# Reading a nanobody's interface with a cyanobacterial helix-turn-helix protein

An isoleucine, cradled by the binder's aromatic side chains, marks the site where this nanobody (VHH) meets its target, a helix-turn-helix protein from Cyanobacteriota. All structures and binding effects here come from computation rather than measurement.

Target sequence: MGRAGKALKQVLENYDISQNKLAVALGVRRSVVYRWYHELTDPTAETVAEIATALKSINPEAAAEFIRLYVGDFL

Starting nanobody: EVQLVESGGGLVQPGGSLTLSCAASGFTFSDYFMAWYRQAPGKKRELVAYIFQNGTDGYMKSVKGRFTISRDNAKNSVYLQMNSLRAEDTAVYYCAAANSSISEGYWGQGTLVTVSS

Here is the predicted structure of the unmutated complex.
């Protein structure tokens, strides 16, 4: 599974952000967020930037945490 | 060889400004997510600001409105403009880079910023 999907799942759970709320902020179908959340597909790099922007509009601390997890501890 | 070289750190009074620069080499700069982190003595390293390959950026709450990150892909450089500096901004500032899959990540050696009267 991909790093972006794992980071997203953890942030949505930790900040109590619904998949639907993220989908609305992104302008995508809820099923797209569902597949990321359940690690069935992973967001592309371009999509990761859009996810960060959407999270920032909902809760800037959630966006910062998503980025921290996405880049991880490195290597 | 990948290198990230920070510069622009120094001693500045509260309310002052500094511009940090990070010159990158050894990889295709335009393909990399770039960020600035900082570490104050006795504290964990923390994210300050980030900028994606397409220019999308963001900031930690403590620096939003005072700091601006930018990148210049033609010069393989990322910058951090720091305005309205406060004592709590004192830290070693690190440039960081990661590729789109986050399978490769690199750190600079850091540049010290001291904000003191």
């Amino acid at each position: 599974m991909g790093r972006a999907g794992k980071a997203l799942k953890q942030v949505l759970e930790n900040y109590d952000i619904s998949q639907n709320k993220l989908a609305v902020a992104l302008g995508v179908r809820r099923s797209v967020v569902y597949r990321w959340y359940h690690e069935l597909t992973d967001p592309t790099a371009e999509t990761v930037a859009e996810i960060a922007t959407a999270l920032k509009s909902i809760n800037p601390e959630a966006a910062a945490e998503f980025i921290r997890l996405y880049v991880g501890d490195f290597l | 060889e990948v290198q990230l070289v920070e510069s622009g750190g120094g001693l500045v009074q509260p309310g002052g400004s500094l511009t940090l620069s990070c010159a990158a080499s050894g990889f295709t700069f335009s393909d990399y997510f770039m960020a600035w982190y900082r570490q104050a003595p006795g504290k964990k390293r923390e994210l300050v600001a980030y900028i994606f390959q397409n220019g999308t950026d963001g900031y930690m709450k403590s620096v939003k409105g005072r700091f601006t990150i930018s990148r210049d892909n033609a010069k393989n450089s990322v910058y951090l403009q720091m305005n309205s500096l406060r004592a709590e901004d004192t830290a070693v500032y690190y440039c960081a880079a990661a590729n789109s899959s986050i399978s490769e990540g690199y750190w600079g050696q850091g540049t010290l910023v001291t904000v003191s009267s």

Numbering is sequential along each chain, not by an antibody scheme. The isoleucine is target I67, contacted by binder F33 in CDR1 and by Y50 and F52 in CDR2, while CDR3 lies against target R3, Y70 and V71. Each mutant is built on and compared with the working design, the best so far, which is initially the starting nanobody.

Mutant 1. Relative to the working design, G105F makes the nanobody a roughly equivalent binder in prediction. This CDR3 glycine only grazes target F74 and L75, whereas phenylalanine rests against F74. The added hydrophobic contact brings no evident benefit, and glycine stays.

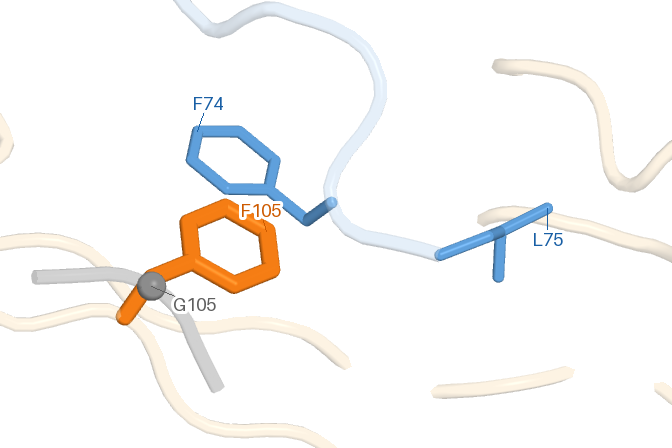
G105F beside target F74 and L75, with the old side chain in gray, the new in orange and target residues in blue. These views use one predicted model apiece and draw its polar contacts as dashes; only those that persist from model to model count as bonds in the text.

Mutant 2. The Y50R, D57G mutant is predicted to be a worse binder than the working design. In CDR2, Y50 lies against target I67, and D57 makes a backbone hydrogen bond to target K56. The mutant cannot be placed reliably, so its contacts are unknown. A charge beside isoleucine or a more flexible backbone could each be responsible, and neither mutation is kept.

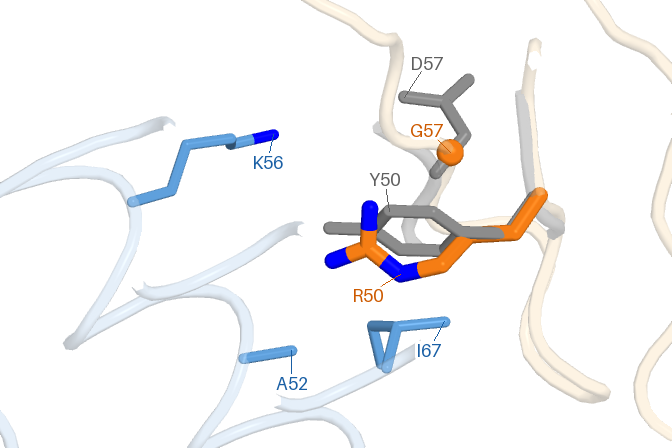
Y50R and D57G laid onto the earlier design's pose, near target A52, K56 and I67.

Mutant 3. Where Y50I and T56Y are made, predicted affinity slips. This CDR2 pair removes the ring that meets target I67 and adds a ring where threonine only brushes target A49 and T53. No dependable pose emerges, so lost packing cannot be distinguished from new crowding. Both mutations are dropped.

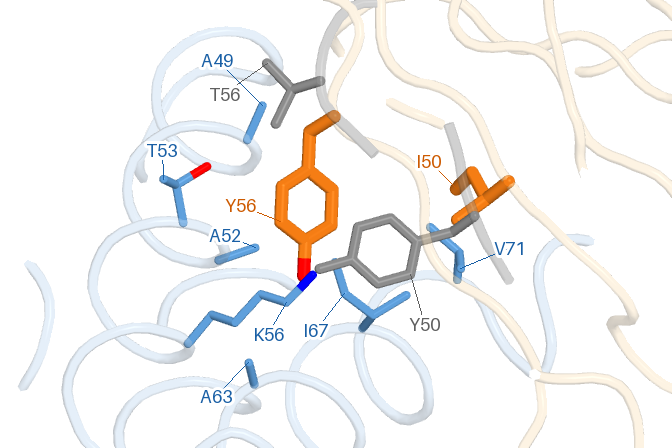
Y50I and T56Y, with target residues including A49, T53 and I67.

Mutant 4. With A97R and G105M in CDR3, computed binding worsens. A97 has no lasting contact with the target, and G105 scarcely reaches target F74 and L75. The mutant's placement is uncertain, so contacts cannot explain the loss, although a long, charged arginine may be hard to fit in place of alanine. The starting nanobody remains the working design.

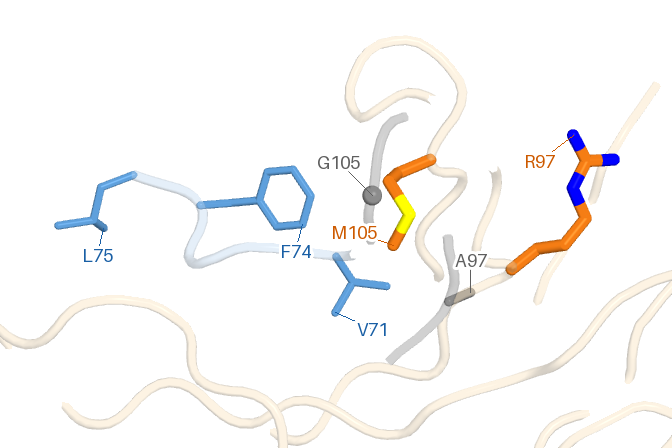
A97R and G105M near target V71, F74 and L75.

Mutant 5. Relative to the working design, I102T makes the nanobody a better predicted binder. The CDR3 isoleucine touches target R3, Y70 and V71, while the smaller, more polar threonine holds no steady contact. The gains lie elsewhere: binder L47 meets target R68, binder A96 meets target L75, and binder S100 gains a hydrogen bond to target Y70. Removing bulk may let the surrounding surface settle better. I102T is carried forward.

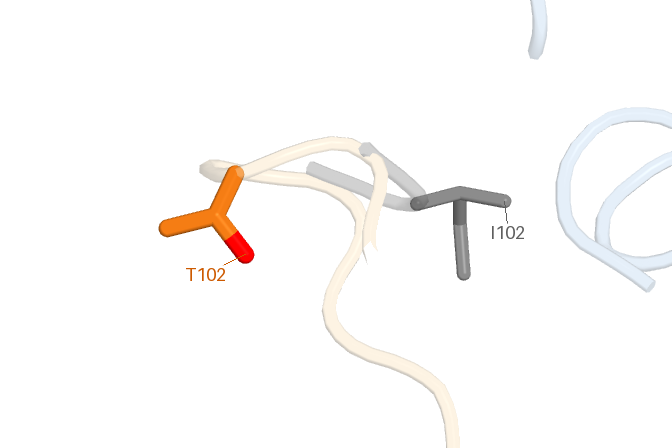
I102T, with the old binder laid onto the new pose and no target residue close enough to draw.

Mutant 6. The Y50I mutant is expected to bind worse than the working design. Tyrosine leans on target I67, but with isoleucine there is no trustworthy pose. Because this mutation now comes alone, it suggests that hydrophobicity is not enough here: a short, branched side chain may lack the reach and flat face of a ring. Y50 stays.

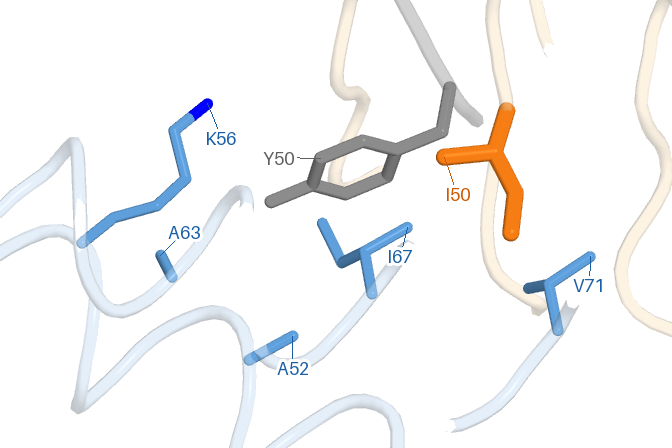
Y50I among target A52, K56, A63, I67 and V71.

Mutant 7. Where G58Y is made in CDR2, modelled affinity falls. Glycine hardly touches target K56, while tyrosine reaches target A64 and I67. Binder F33 trades I67 for target Y70 and F74, binder L47 loses target I67 and R68, and binder K64 approaches the like charge of target K56. The new ring seems to displace existing packing, and it is not kept.

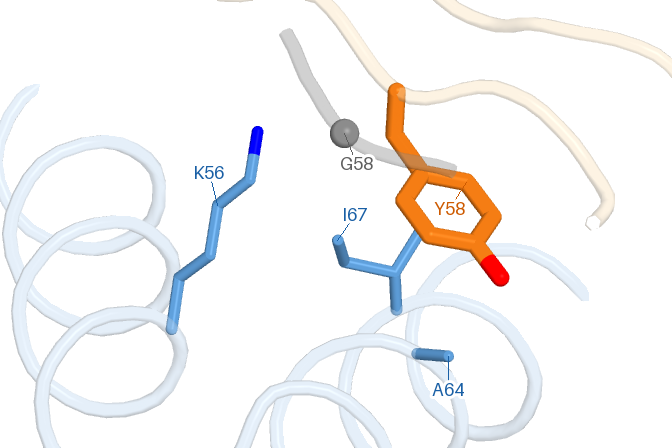
G58Y with target K56, A64 and I67.

Mutant 8. With S100P, predicted binding holds about level. This CDR3 serine contacts target Y70 and F74 and hydrogen-bonds to Y70. Proline, which has no hydroxyl, keeps the packing without the bond, and binder M60 picks up target A64. The hydrogen bond appears dispensable or compensated, and the working design is unchanged.

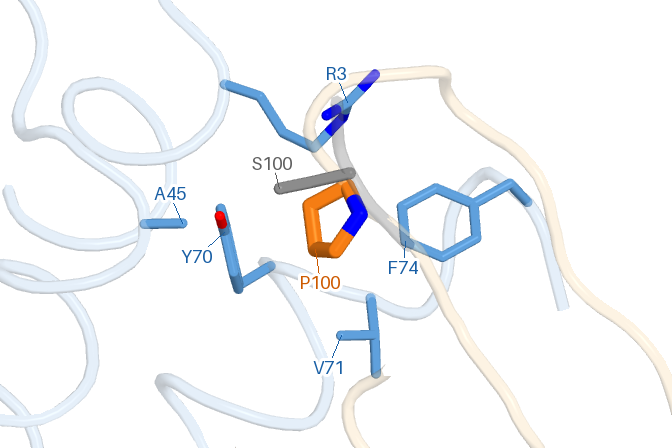
S100P near target R3, A45, Y70, V71 and F74.

Mutant 9. Relative to the working design, S100I and S103R make the nanobody a far better binder in prediction. Binder position 100 leaves target Y70 and F74 for A45, V48 and V71, a nonpolar patch well suited to isoleucine. Further along CDR3, arginine keeps serine's contact with target F74, forms a salt bridge with target D73 and lies against target R3 despite their like charges. Both changes look useful, but their shares cannot be separated. Both join the working design.

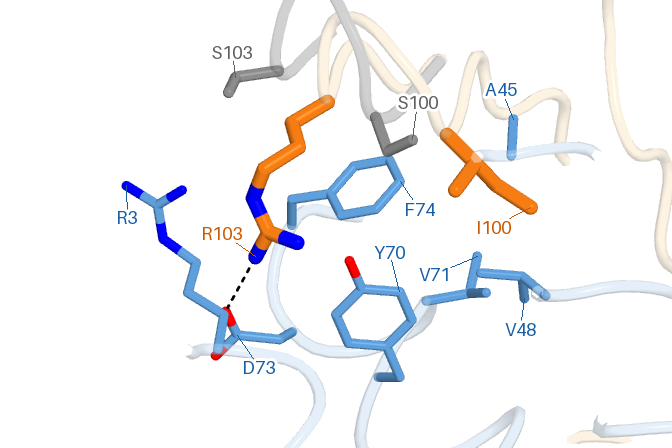
S100I and S103R, with target residues including R3, A45, V48, V71 and D73.

Mutant 10. The F52S mutant is computed to be a poorer binder than the working design. The CDR2 phenylalanine spans target V48, A49, A52 and I67, of which serine retains only A49. Binder F33 gains V48 and A49, and binder T56 packs against target T53, but binder L47 loses I67. These adjustments apparently cannot replace a broad ring covering a hydrophobic surface, so F52 stays.

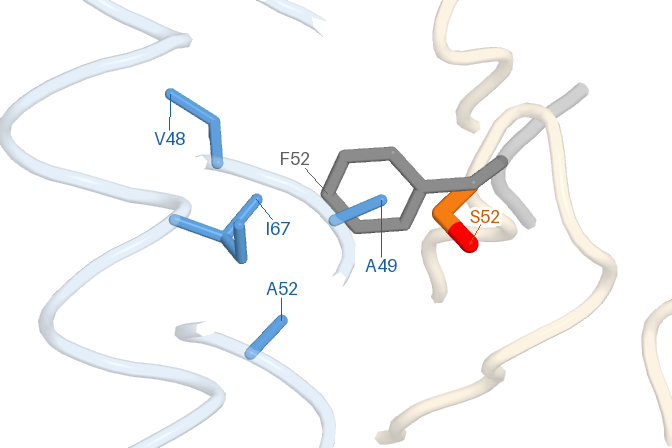
F52S facing target V48, A49, A52 and I67.

Mutant 11. Where A98V and S101W are made in CDR3, predicted affinity declines. Valine extends alanine's contact with target F74 to V71 and L75. Tryptophan covers target A45, which serine only skims, and both touches and hydrogen-bonds to target E46. Binder G105 also gains a backbone hydrogen bond with F74. However, binder I100 shifts from target V48 and V71 to Y70 and F74, and binder R103 stops packing against target R3. The new contacts may come at the expense of better ones, and the pair is dropped.

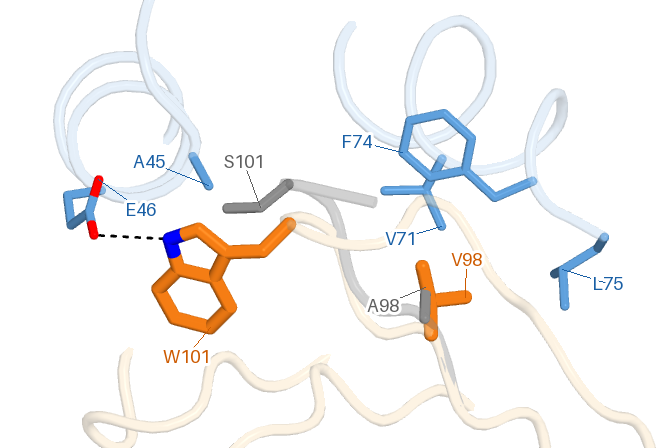
A98V and S101W with target A45, E46, V71, F74 and L75.

Mutant 12. With Y50F, modelled binding is essentially preserved. Both rings sit against target A64 and I67. Elsewhere, binder L47 loses I67, and binder A98 replaces A96 against target L75. Read alongside Y50I, this suggests that the ring matters more than its hydroxyl. With no clear gain, the working design keeps tyrosine.

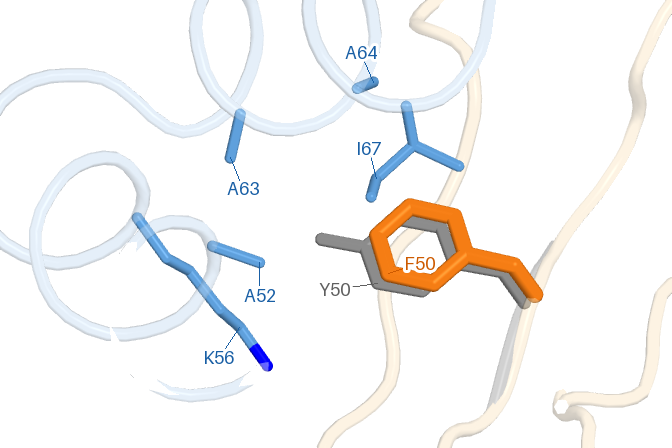
Y50F among target A52, K56, A63, A64 and I67.

Mutant 13. Relative to the working design, R103E leaves predicted binding about the same. Arginine pairs with target D73 while sitting near the positive target R3. Glutamate instead forms a salt bridge with R3, hydrogen-bonds to target Y70 and still touches target F74, while binder I100 exchanges target V71 for Y70. The target offers both charges here, which probably explains why a reversal is tolerated. R103 is retained.

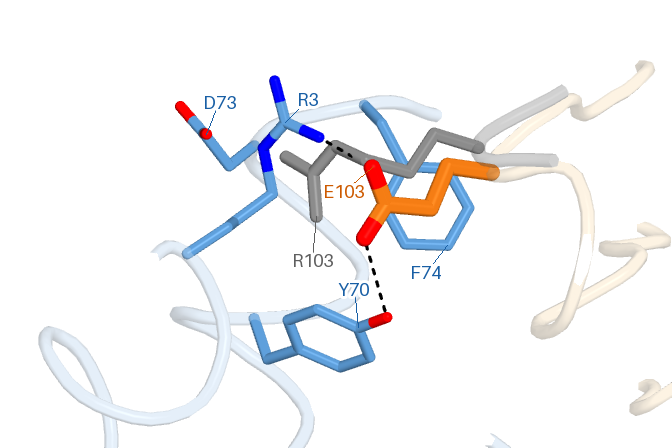
R103E with target R3, Y70, D73 and F74.

Mutant 14. The S101M, R103L mutant is predicted to be a far worse binder than the working design. Methionine lies along target A45 and E46, where serine makes little contact. Leucine keeps target F74 but gives up target R3 and the salt bridge to D73. Binder I100 also moves from target V71 toward Y70 and F74, and binder L47 loses target I67. Lost charge pairing is a plausible cause, though neither mutation is tested alone. Neither is kept.

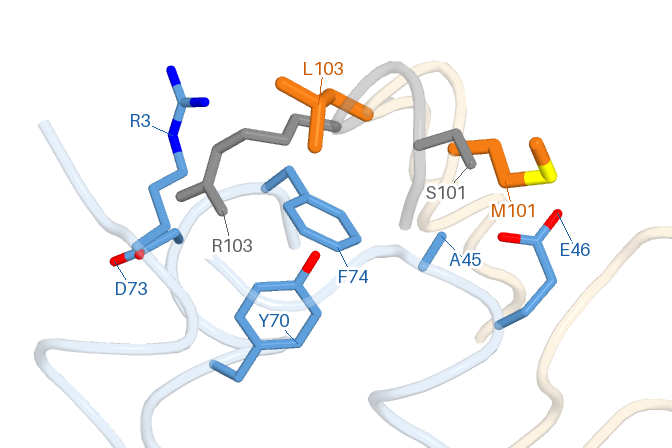
S101M and R103L, with target residues including R3, A45, E46 and D73.

Mutant 15. Where T56A is made in CDR2, predicted affinity climbs. Threonine hydrogen-bonds to target T53, which alanine only brushes, and binder K61 in the framework gains a backbone hydrogen bond to target E61. A hydrogen bond can be worth little when water competes for its partners, and the smaller side chain may allow a better fit nearby. T56A is carried forward.

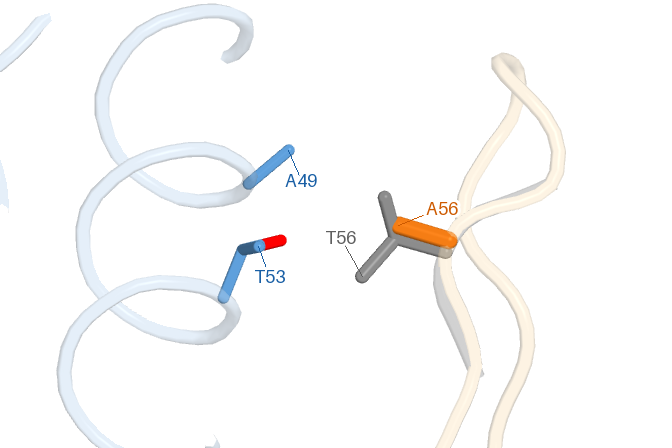
T56A beside target A49 and T53.

Mutant 16. With G105Y, computed binding worsens sharply. Tyrosine presses on target F74 and L75, which glycine merely grazes, and binder R103 loses its salt bridge to target D73. Bulk alone is an incomplete explanation, since G105F is tolerated in the starting nanobody. The ring may disturb a charge pairing absent from that earlier design, or the hydroxyl may fit poorly. G105 stays.

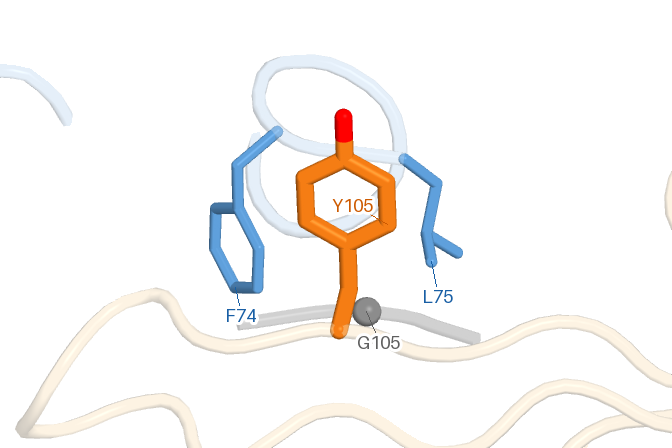
G105Y beside target F74 and L75.

Mutant 17. Relative to the working design, F52L and I100L make the nanobody a poorer predicted binder. L52 keeps target A49 but loses V48, A52 and I67, while L100 keeps target A45 but trades V48 and V71 for Y70 and F74. Among other shifts, binder K61 swaps its backbone hydrogen bond to target E61 for a salt bridge. Both replacements are hydrophobic, so shape probably matters, though either could account for the loss. Neither is adopted.

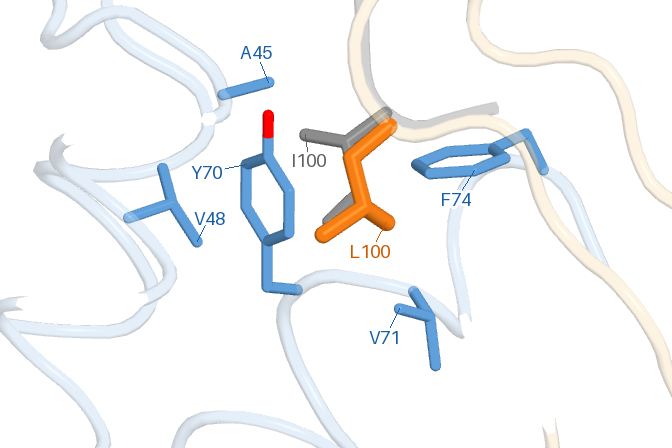
I100L with target A45, V48, Y70, V71 and F74.

The best design overall is mutant 15, which carries T56A, S100I, I102T and S103R and is predicted to bind far better than the starting nanobody. Its interface is modelled with confidence.

Final sequence: EVQLVESGGGLVQPGGSLTLSCAASGFTFSDYFMAWYRQAPGKKRELVAYIFQNGADGYMKSVKGRFTISRDNAKNSVYLQMNSLRAEDTAVYYCAAANISTREGYWGQGTLVTVSS

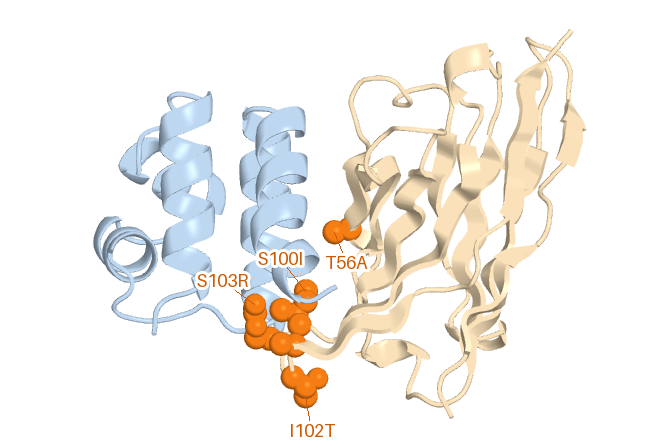
The whole final complex, with the target in pale blue, the binder in pale orange and side chains that differ from the start as orange spheres.

The predictions favor a binder that covers the target's hydrophobic surface around I67, V48 and V71 with well-matched shapes. Binder F33, Y50 and F52 supply the rings: position 50 accepts tyrosine or phenylalanine, and position 52 fares best with phenylalanine among the residues tried. In CDR3, they favor isoleucine at 100 combined with a charged residue at 103, either arginine pairing with target D73 or glutamate pairing with target R3.

Around this core, binder L47 meets target I67 and R68, binder D57 and K61 make polar contacts with target K56 and E61, and binder Y37, A96, A98 and W107 receive the target's terminal F74 and L75. Smaller side chains are preferred at 56 and 102, where alanine and threonine improve predicted binding while giving up direct contacts.

The changes to avoid are removing the rings at 50 or 52, placing tyrosine at 58 or 105 and, less certainly because the mutations come in pairs, enlarging 97, 98 or 101 or removing the charge at 103. Against this target, the predictions favor preserving the fit of the core over adding bulk around it.